Interviewer: The target is an anti-sigma factor antagonist from Geodermatophilaceae: MLFAVARGAVNGLPVLRVRGELDLSTVPLLAAYVDDALAPGPRSLVIDLTDTAFLDSSGARHLVHTAKRAAEAGTALQVVCPRGNVPVRLIIDLLELQRLVPVVESATLTDGEVGS

The starting minibinder is: GREELERMMEEVARDPNPSLEFILELFRVELEYDDPDEPEDYIDEKLRFVADLGEDGDTVIVTAEVRFDDGSVVRLVYIVPGSYARRR

The two are predicted to dock like this:
């Protein structure tokens, strides 16, 4: 599966959809998209891993680094990973990544966000 | 912090048969202590962790590499039931 990042928007807010394997070799491409998405200072950013095929520790570190950068920029980050994406959930669950990165399912987990 | 990460890596060098729980904790500690003045690839060159489903779908294969300054490498493979990951 070829790695790709698709740039989108929901209600004018940036969404980055990641396909393929997010690992040491592909992190630099995602990082460039994150740089571009954060530059205008948006109120929020979504990194959508729904169609991501694989994640390793290098990808996880990049997500943590992105969460820190977003917080410093005042951008509310969400990382979307449905429970059905088992290959990616493996790393998230084993490393307890949600302690450092705001991981959400597409399901509504809070009363503050409709449809999330 | 950094000292804890270095101590844990030294323990792997001394006894290269750590439990999976020790390795998971090592990587969790590493995620918390990112140095903004160091390139991210410095840590990725020393520590790498992969988890994948086995072909049967019922097992998880965890692979870890720990690289040391002297060029030595400890490579670890753990095969655990898939329920291990789902207990989170």

Designer: All structures and binding outcomes here are computed predictions, not measurements.

Interviewer: What does F to L at position 49, in the binder's first strand, do?

Designer: It is expected to help, and this variant becomes the reference. Both residues hydrogen-bond through their backbone to target S57. Phenylalanine lies against target I91, L94 and L95, whereas leucine touches only L95 of the three. A smaller side chain may fit more comfortably beside those backbone bonds.

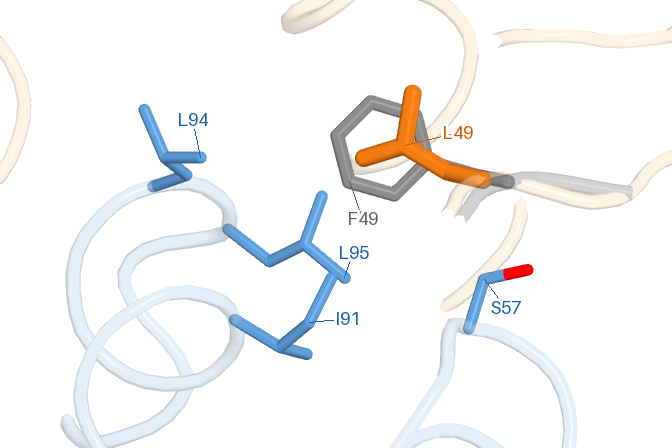
F to L at position 49, with the old side chain gray, the new one orange, and target S57, I91, L94 and L95 blue. Throughout, dashed lines are the polar contacts of just the one model drawn; only those that persist from model to model count as bonds in the text.

Interviewer: And I to V at position 43, in the third helix?

Designer: That is predicted to be severely damaging. Isoleucine rests against target R61, and with valine the binder has no reliable placement. Valine is shorter and a poor helix former, but the contacts don't explain so large an effect.

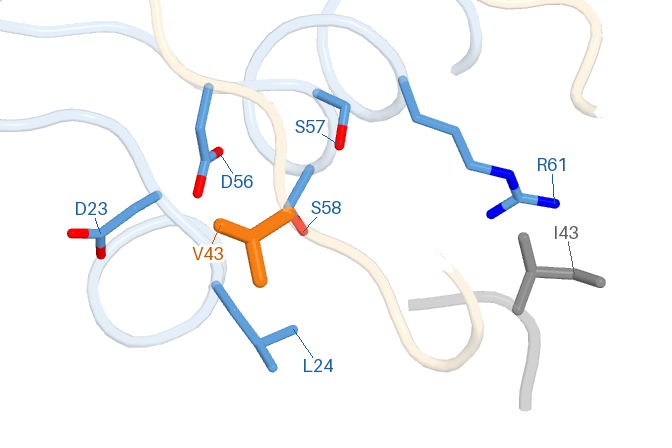
I to V at position 43, overlaid on the reference pose near target L24, S58 and R61.

Interviewer: What about D to V at position 52 with G to Y at position 82?

Designer: The pair is expected to hurt badly. In the reference, binder D52 on the first strand grazes target F54 and L90, while G82 in the fourth helix has no lasting contact. The variant yields no convincing complex, and this pairing alone can't assign blame.

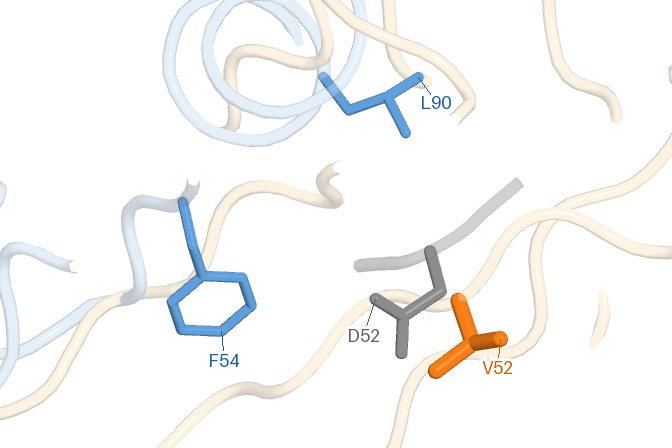
D to V at position 52, overlaid on the reference pose beside target F54 and L90.

Interviewer: How about D to E at position 34 and D to W at position 44?

Designer: They are predicted to be tolerated, without gain, so the reference stays. Either acid at loop position 34 forms a salt bridge with target K68. Tryptophan in the third helix keeps the contact with target L24 and adds R61 and H62, but binder E40 and I43 stop packing against target H65 and R61, respectively. Those changes may cancel.

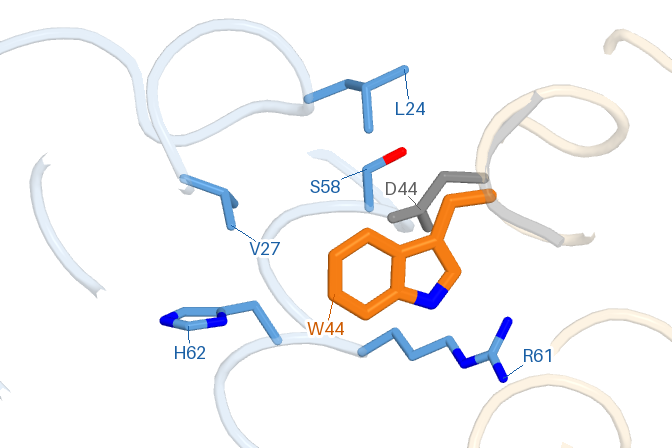
D to W at position 44, with target L24, R61 and H62.

Interviewer: Suppose we take L to F at position 31 with D to N at position 44?

Designer: Predicted binding hardly moves. In the second helix, phenylalanine keeps leucine's contacts with target A60, R61, L95 and L100 and adds V64 and L97, suggesting room in this largely hydrophobic patch. Asparagine only brushes target L24, however, and the salt bridge to target K68 goes. Neither edit is kept.

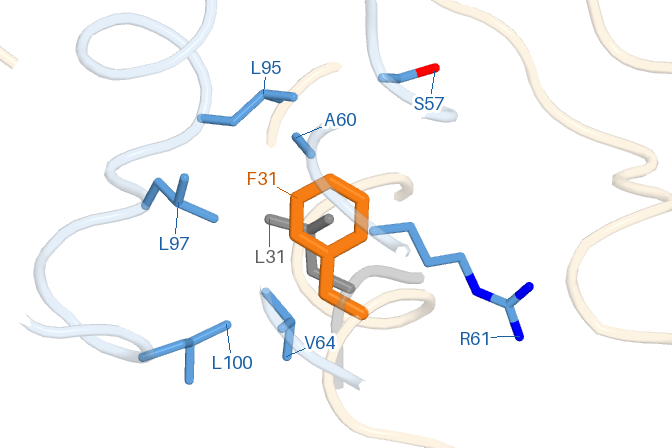
L to F at position 31, among target A60, R61, V64, L95, L97 and L100.

Interviewer: What happens with E to D at position 30?

Designer: It is expected to make little difference and isn't adopted. The shorter acid in the second helix still pairs with the positive charge of target R61, trading glutamate's packing against it for a backbone hydrogen bond.

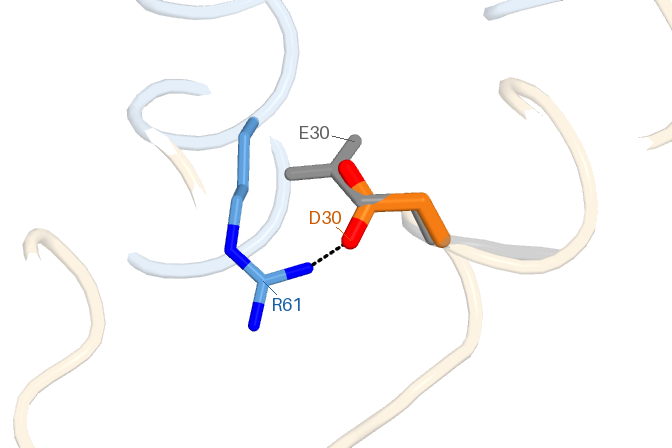
E to D at position 30, beside target R61.

Interviewer: And F to L at position 27 together with I to L at position 43?

Designer: The combination is predicted to be tolerated, leaving the reference in place. In the second helix, binder L27 retains target S57 and adds L95. Binder L43 loses its hold on target R61, while binder Y33 and P39 pick up target K68 and H65. Packing from position 43 therefore seems dispensable here, despite the valine result.

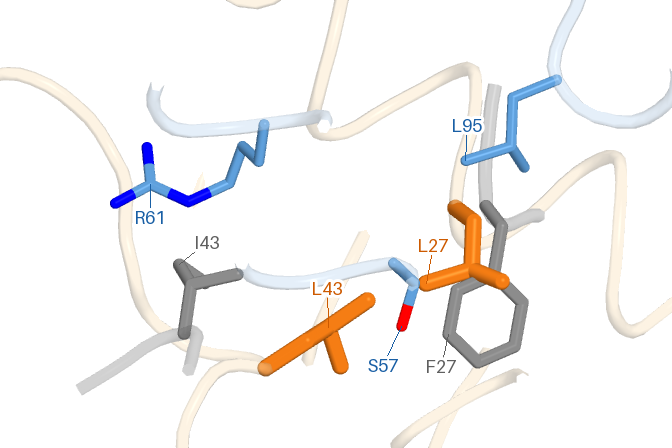
F to L at position 27 and I to L at position 43, with target S57, R61 and L95.

Interviewer: What of L to Y at position 53 with V to I at position 60?

Designer: Together they are expected to hurt greatly. From the first and second strands, binder L53 and V60 meet target V86 and L90, respectively. With both enlarged, no dependable bound arrangement emerges. Crowding is plausible, though either edit could be responsible.

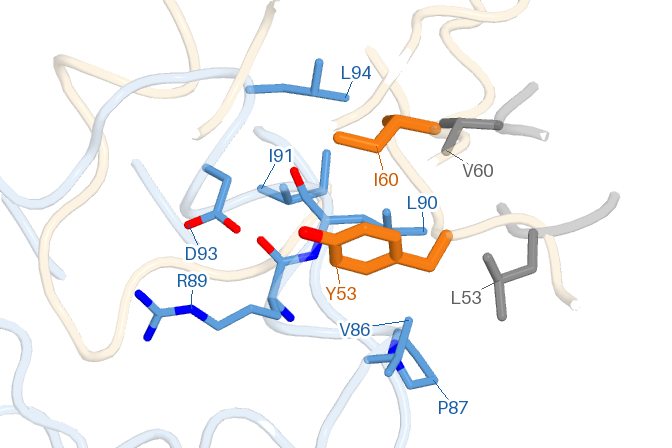
L to Y at position 53 and V to I at position 60, overlaid on the reference pose near target V86, P87 and L90.

Interviewer: How does D to E at position 34 fare with G to Y at position 82?

Designer: This variant is predicted to be advantageous, and both edits enter the reference. Glutamate preserves the salt bridge to target K68, while tyrosine reaches target L90, where glycine offered nothing. Binder E40 loses target H65. Covering a hydrophobic leucine, or replacing a flexible glycine in a helix, could explain the gain, but neither edit is assessed alone.

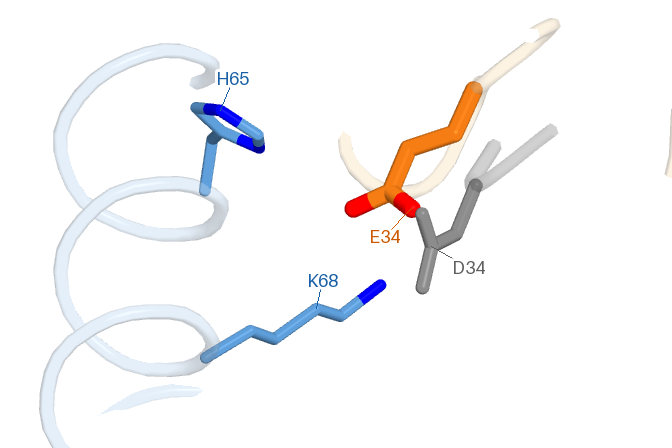
D to E at position 34, with target H65 and K68.

Interviewer: What about R to Q at position 48 and V to L at position 60?

Designer: They are predicted to be very damaging. Binder R48, on the first strand, forms a salt bridge with target D56; glutamine substitutes hydrogen bonds to target D56 and S58. Leucine keeps target L90 and adds P87, while binder D44 loses its salt bridge to target R61. Lost charge pairing, extra bulk at position 60, or both may be the cause.

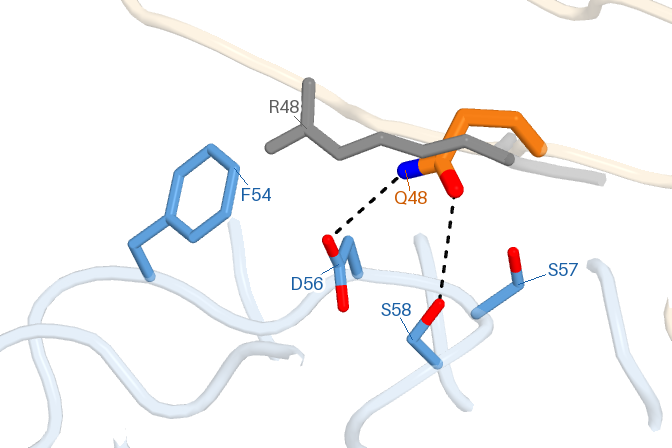
R to Q at position 48, with target F54, D56, S57 and S58.

Interviewer: And V to Y at position 60 alone?

Designer: That is expected to hurt. Tyrosine touches target L90 just as valine does, but binder Y82 loses its contact there. The two rings may compete for the same surface.

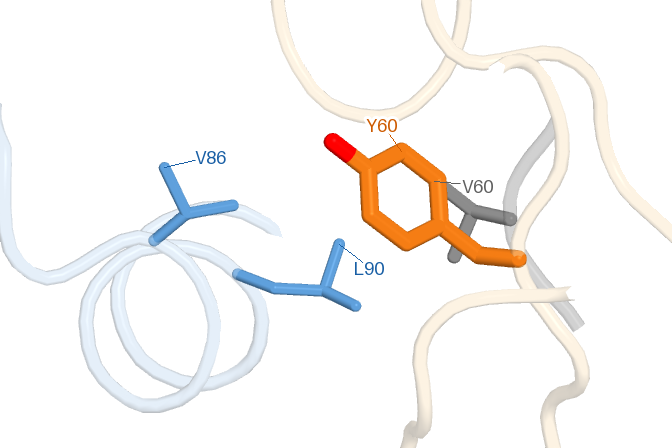
V to Y at position 60, beside target V86 and L90.

Interviewer: What does D to V at position 52 do by itself?

Designer: It is predicted to be highly damaging. Aspartate merely skims target L90, yet valine leaves the binder without a credible docking position. This edit could thus account for the earlier loss when paired with tyrosine at position 82, though the contacts don't reveal why.

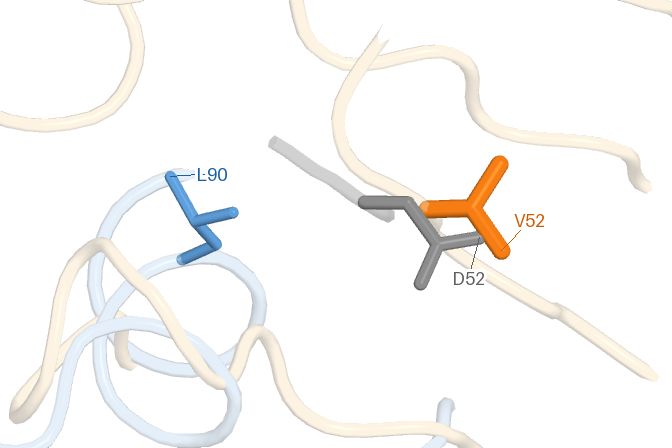
D to V at position 52, overlaid on the reference pose beside target L90.

Interviewer: How about E to A at position 30?

Designer: Alanine is expected to help, and it joins the reference. It gives up glutamate's salt bridge and nearly all contact with target R61. Meanwhile, target H65 gains a backbone hydrogen bond from binder L31 and packing from binder E34. A small, helix-favoring residue may let this stretch settle better against the target.

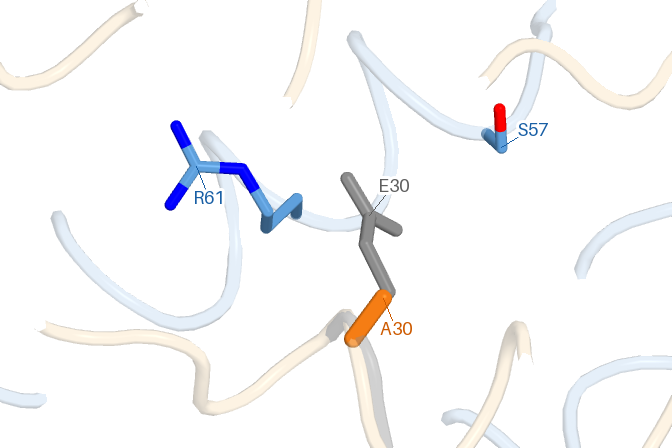
E to A at position 30, near target S57 and R61.

Interviewer: And Y to L at position 84, in the fourth helix?

Designer: The edit is predicted to be tolerated but isn't carried forward. Leucine loses tyrosine's contact with target L94, and binder A85 lets go of it too, so those contacts apparently contribute little.

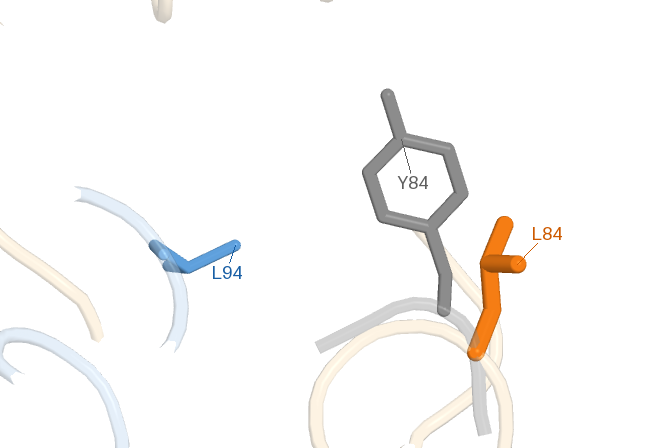
Y to L at position 84, near target L94.

Interviewer: What comes of A to L at position 51?

Designer: It is expected to hurt. Alanine on the first strand sits against target L90 and I91. Leucine adds target L94, and binder R86 gains a salt bridge to target D93, but binder L31 loses its backbone bond to target H65. Bulk here may shift the binder unfavorably, despite the added contacts.

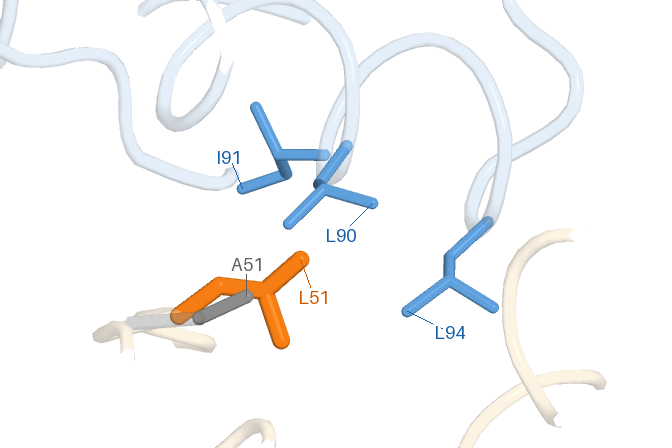
A to L at position 51, with target L90, I91 and L94.

Interviewer: What about L to Y at position 31?

Designer: Little change is predicted, so the reference holds. Tyrosine keeps leucine's partners, reaches target V64 and L97, and hydrogen-bonds to the backbone of target L95. Perhaps offsetting that, binder Y33 loses its backbone bonds to target R61 and H65, and binder E32 leaves target L100.

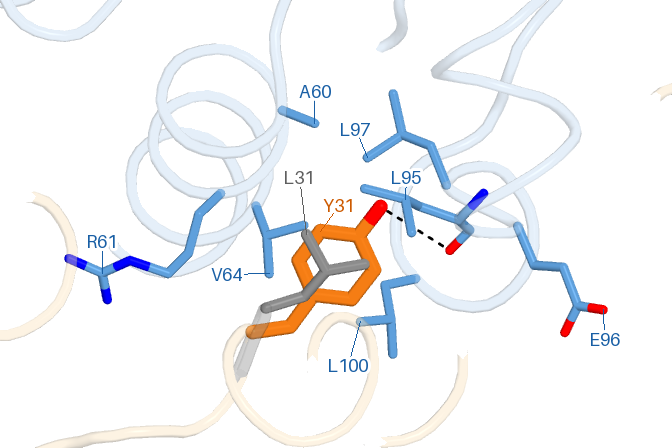
L to Y at position 31, among target A60, R61, V64, L95, L97 and L100.

Interviewer: Suppose we combine D to L at position 52 with Y to L at position 82?

Designer: That pair is predicted to be tolerated, and neither edit is retained. Binder L52 gains packing against target F54, while L82 keeps only a trace of tyrosine's contact with target L90. Binder L49 also picks up target I91 and L95, so gains may balance the loss. Position 52 evidently needn't be acidic in this setting.

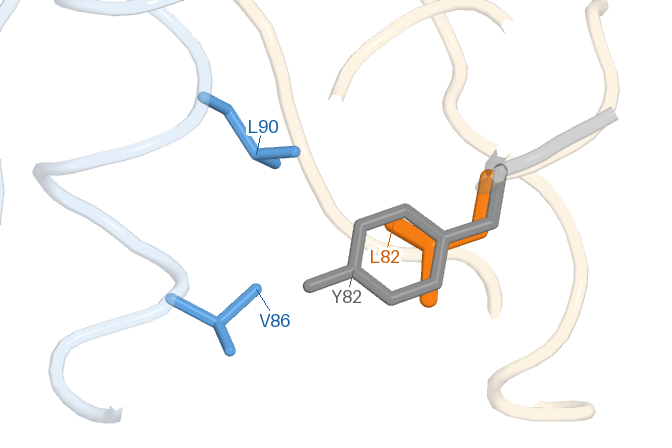
Y to L at position 82, near target V86 and L90.

Interviewer: And D to Q at position 44 with L to Y at position 49?

Designer: This variant is expected to hurt substantially. Glutamine stays against target L24 and S58 but loses aspartate's hydrogen bond to S58 and salt bridge to R61. Tyrosine keeps the backbone bonds to target S57 and adds packing on I91, L94 and L95, while binder R48 loses its bridge to target D56. An oversized ring would fit the phenylalanine result, but the edits aren't separated.

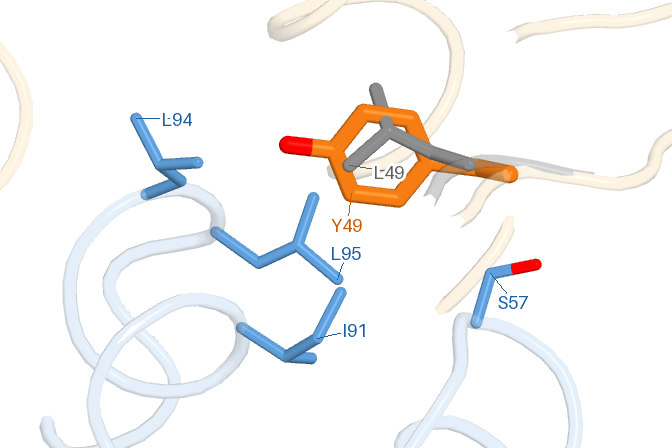
L to Y at position 49, with target S57, I91, L94 and L95.

Interviewer: Which design ranks best overall?

Designer: The one carrying F to L at position 49, D to E at position 34, G to Y at position 82 and E to A at position 30. Its predicted binding is far better than the start's, with a confidently modelled interface.

Its sequence is: GREELERMMEEVARDPNPSLEFILELFRVALEYEDPDEPEDYIDEKLRLVADLGEDGDTVIVTAEVRFDDGSVVRLVYIVPYSYARRR

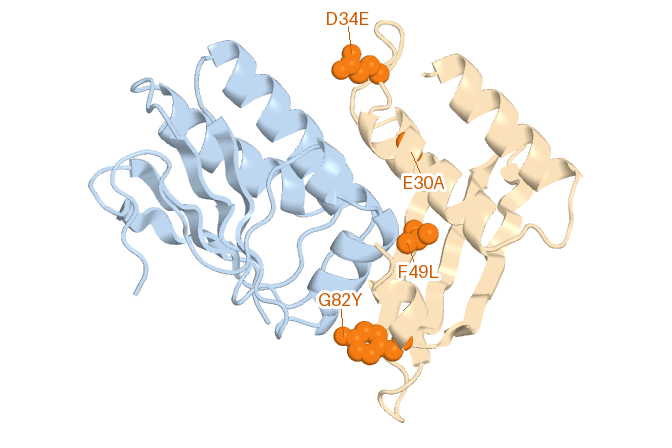
The whole final complex, with the target pale blue, the binder pale orange and side chains that differ from the start as orange spheres.

Interviewer: What does this target want from a binder?

Designer: The predictions favor a strand whose backbone bonds to target S57 at binder position 49, with leucine there rather than an aromatic ring. Against target L90, they favor compact residues, binder A51 and V60. Binder Y82 covers that same leucine and is favored jointly with binder E34, which pairs with target K68.

In the second helix, position 31 suits leucine or an aromatic against target A60, L95 and L100, and position 30 does better with alanine than an acid. Binder R28, D44 and R48 supply complementary charges for target E96, R61 and D56, respectively, although position 44 accepts some replacements.

The predictions argue against valine at binder positions 43 and 52, extra bulk at 51 and 60 and, less certainly because the edits come in pairs, tyrosine at 53 or glutamine at 48.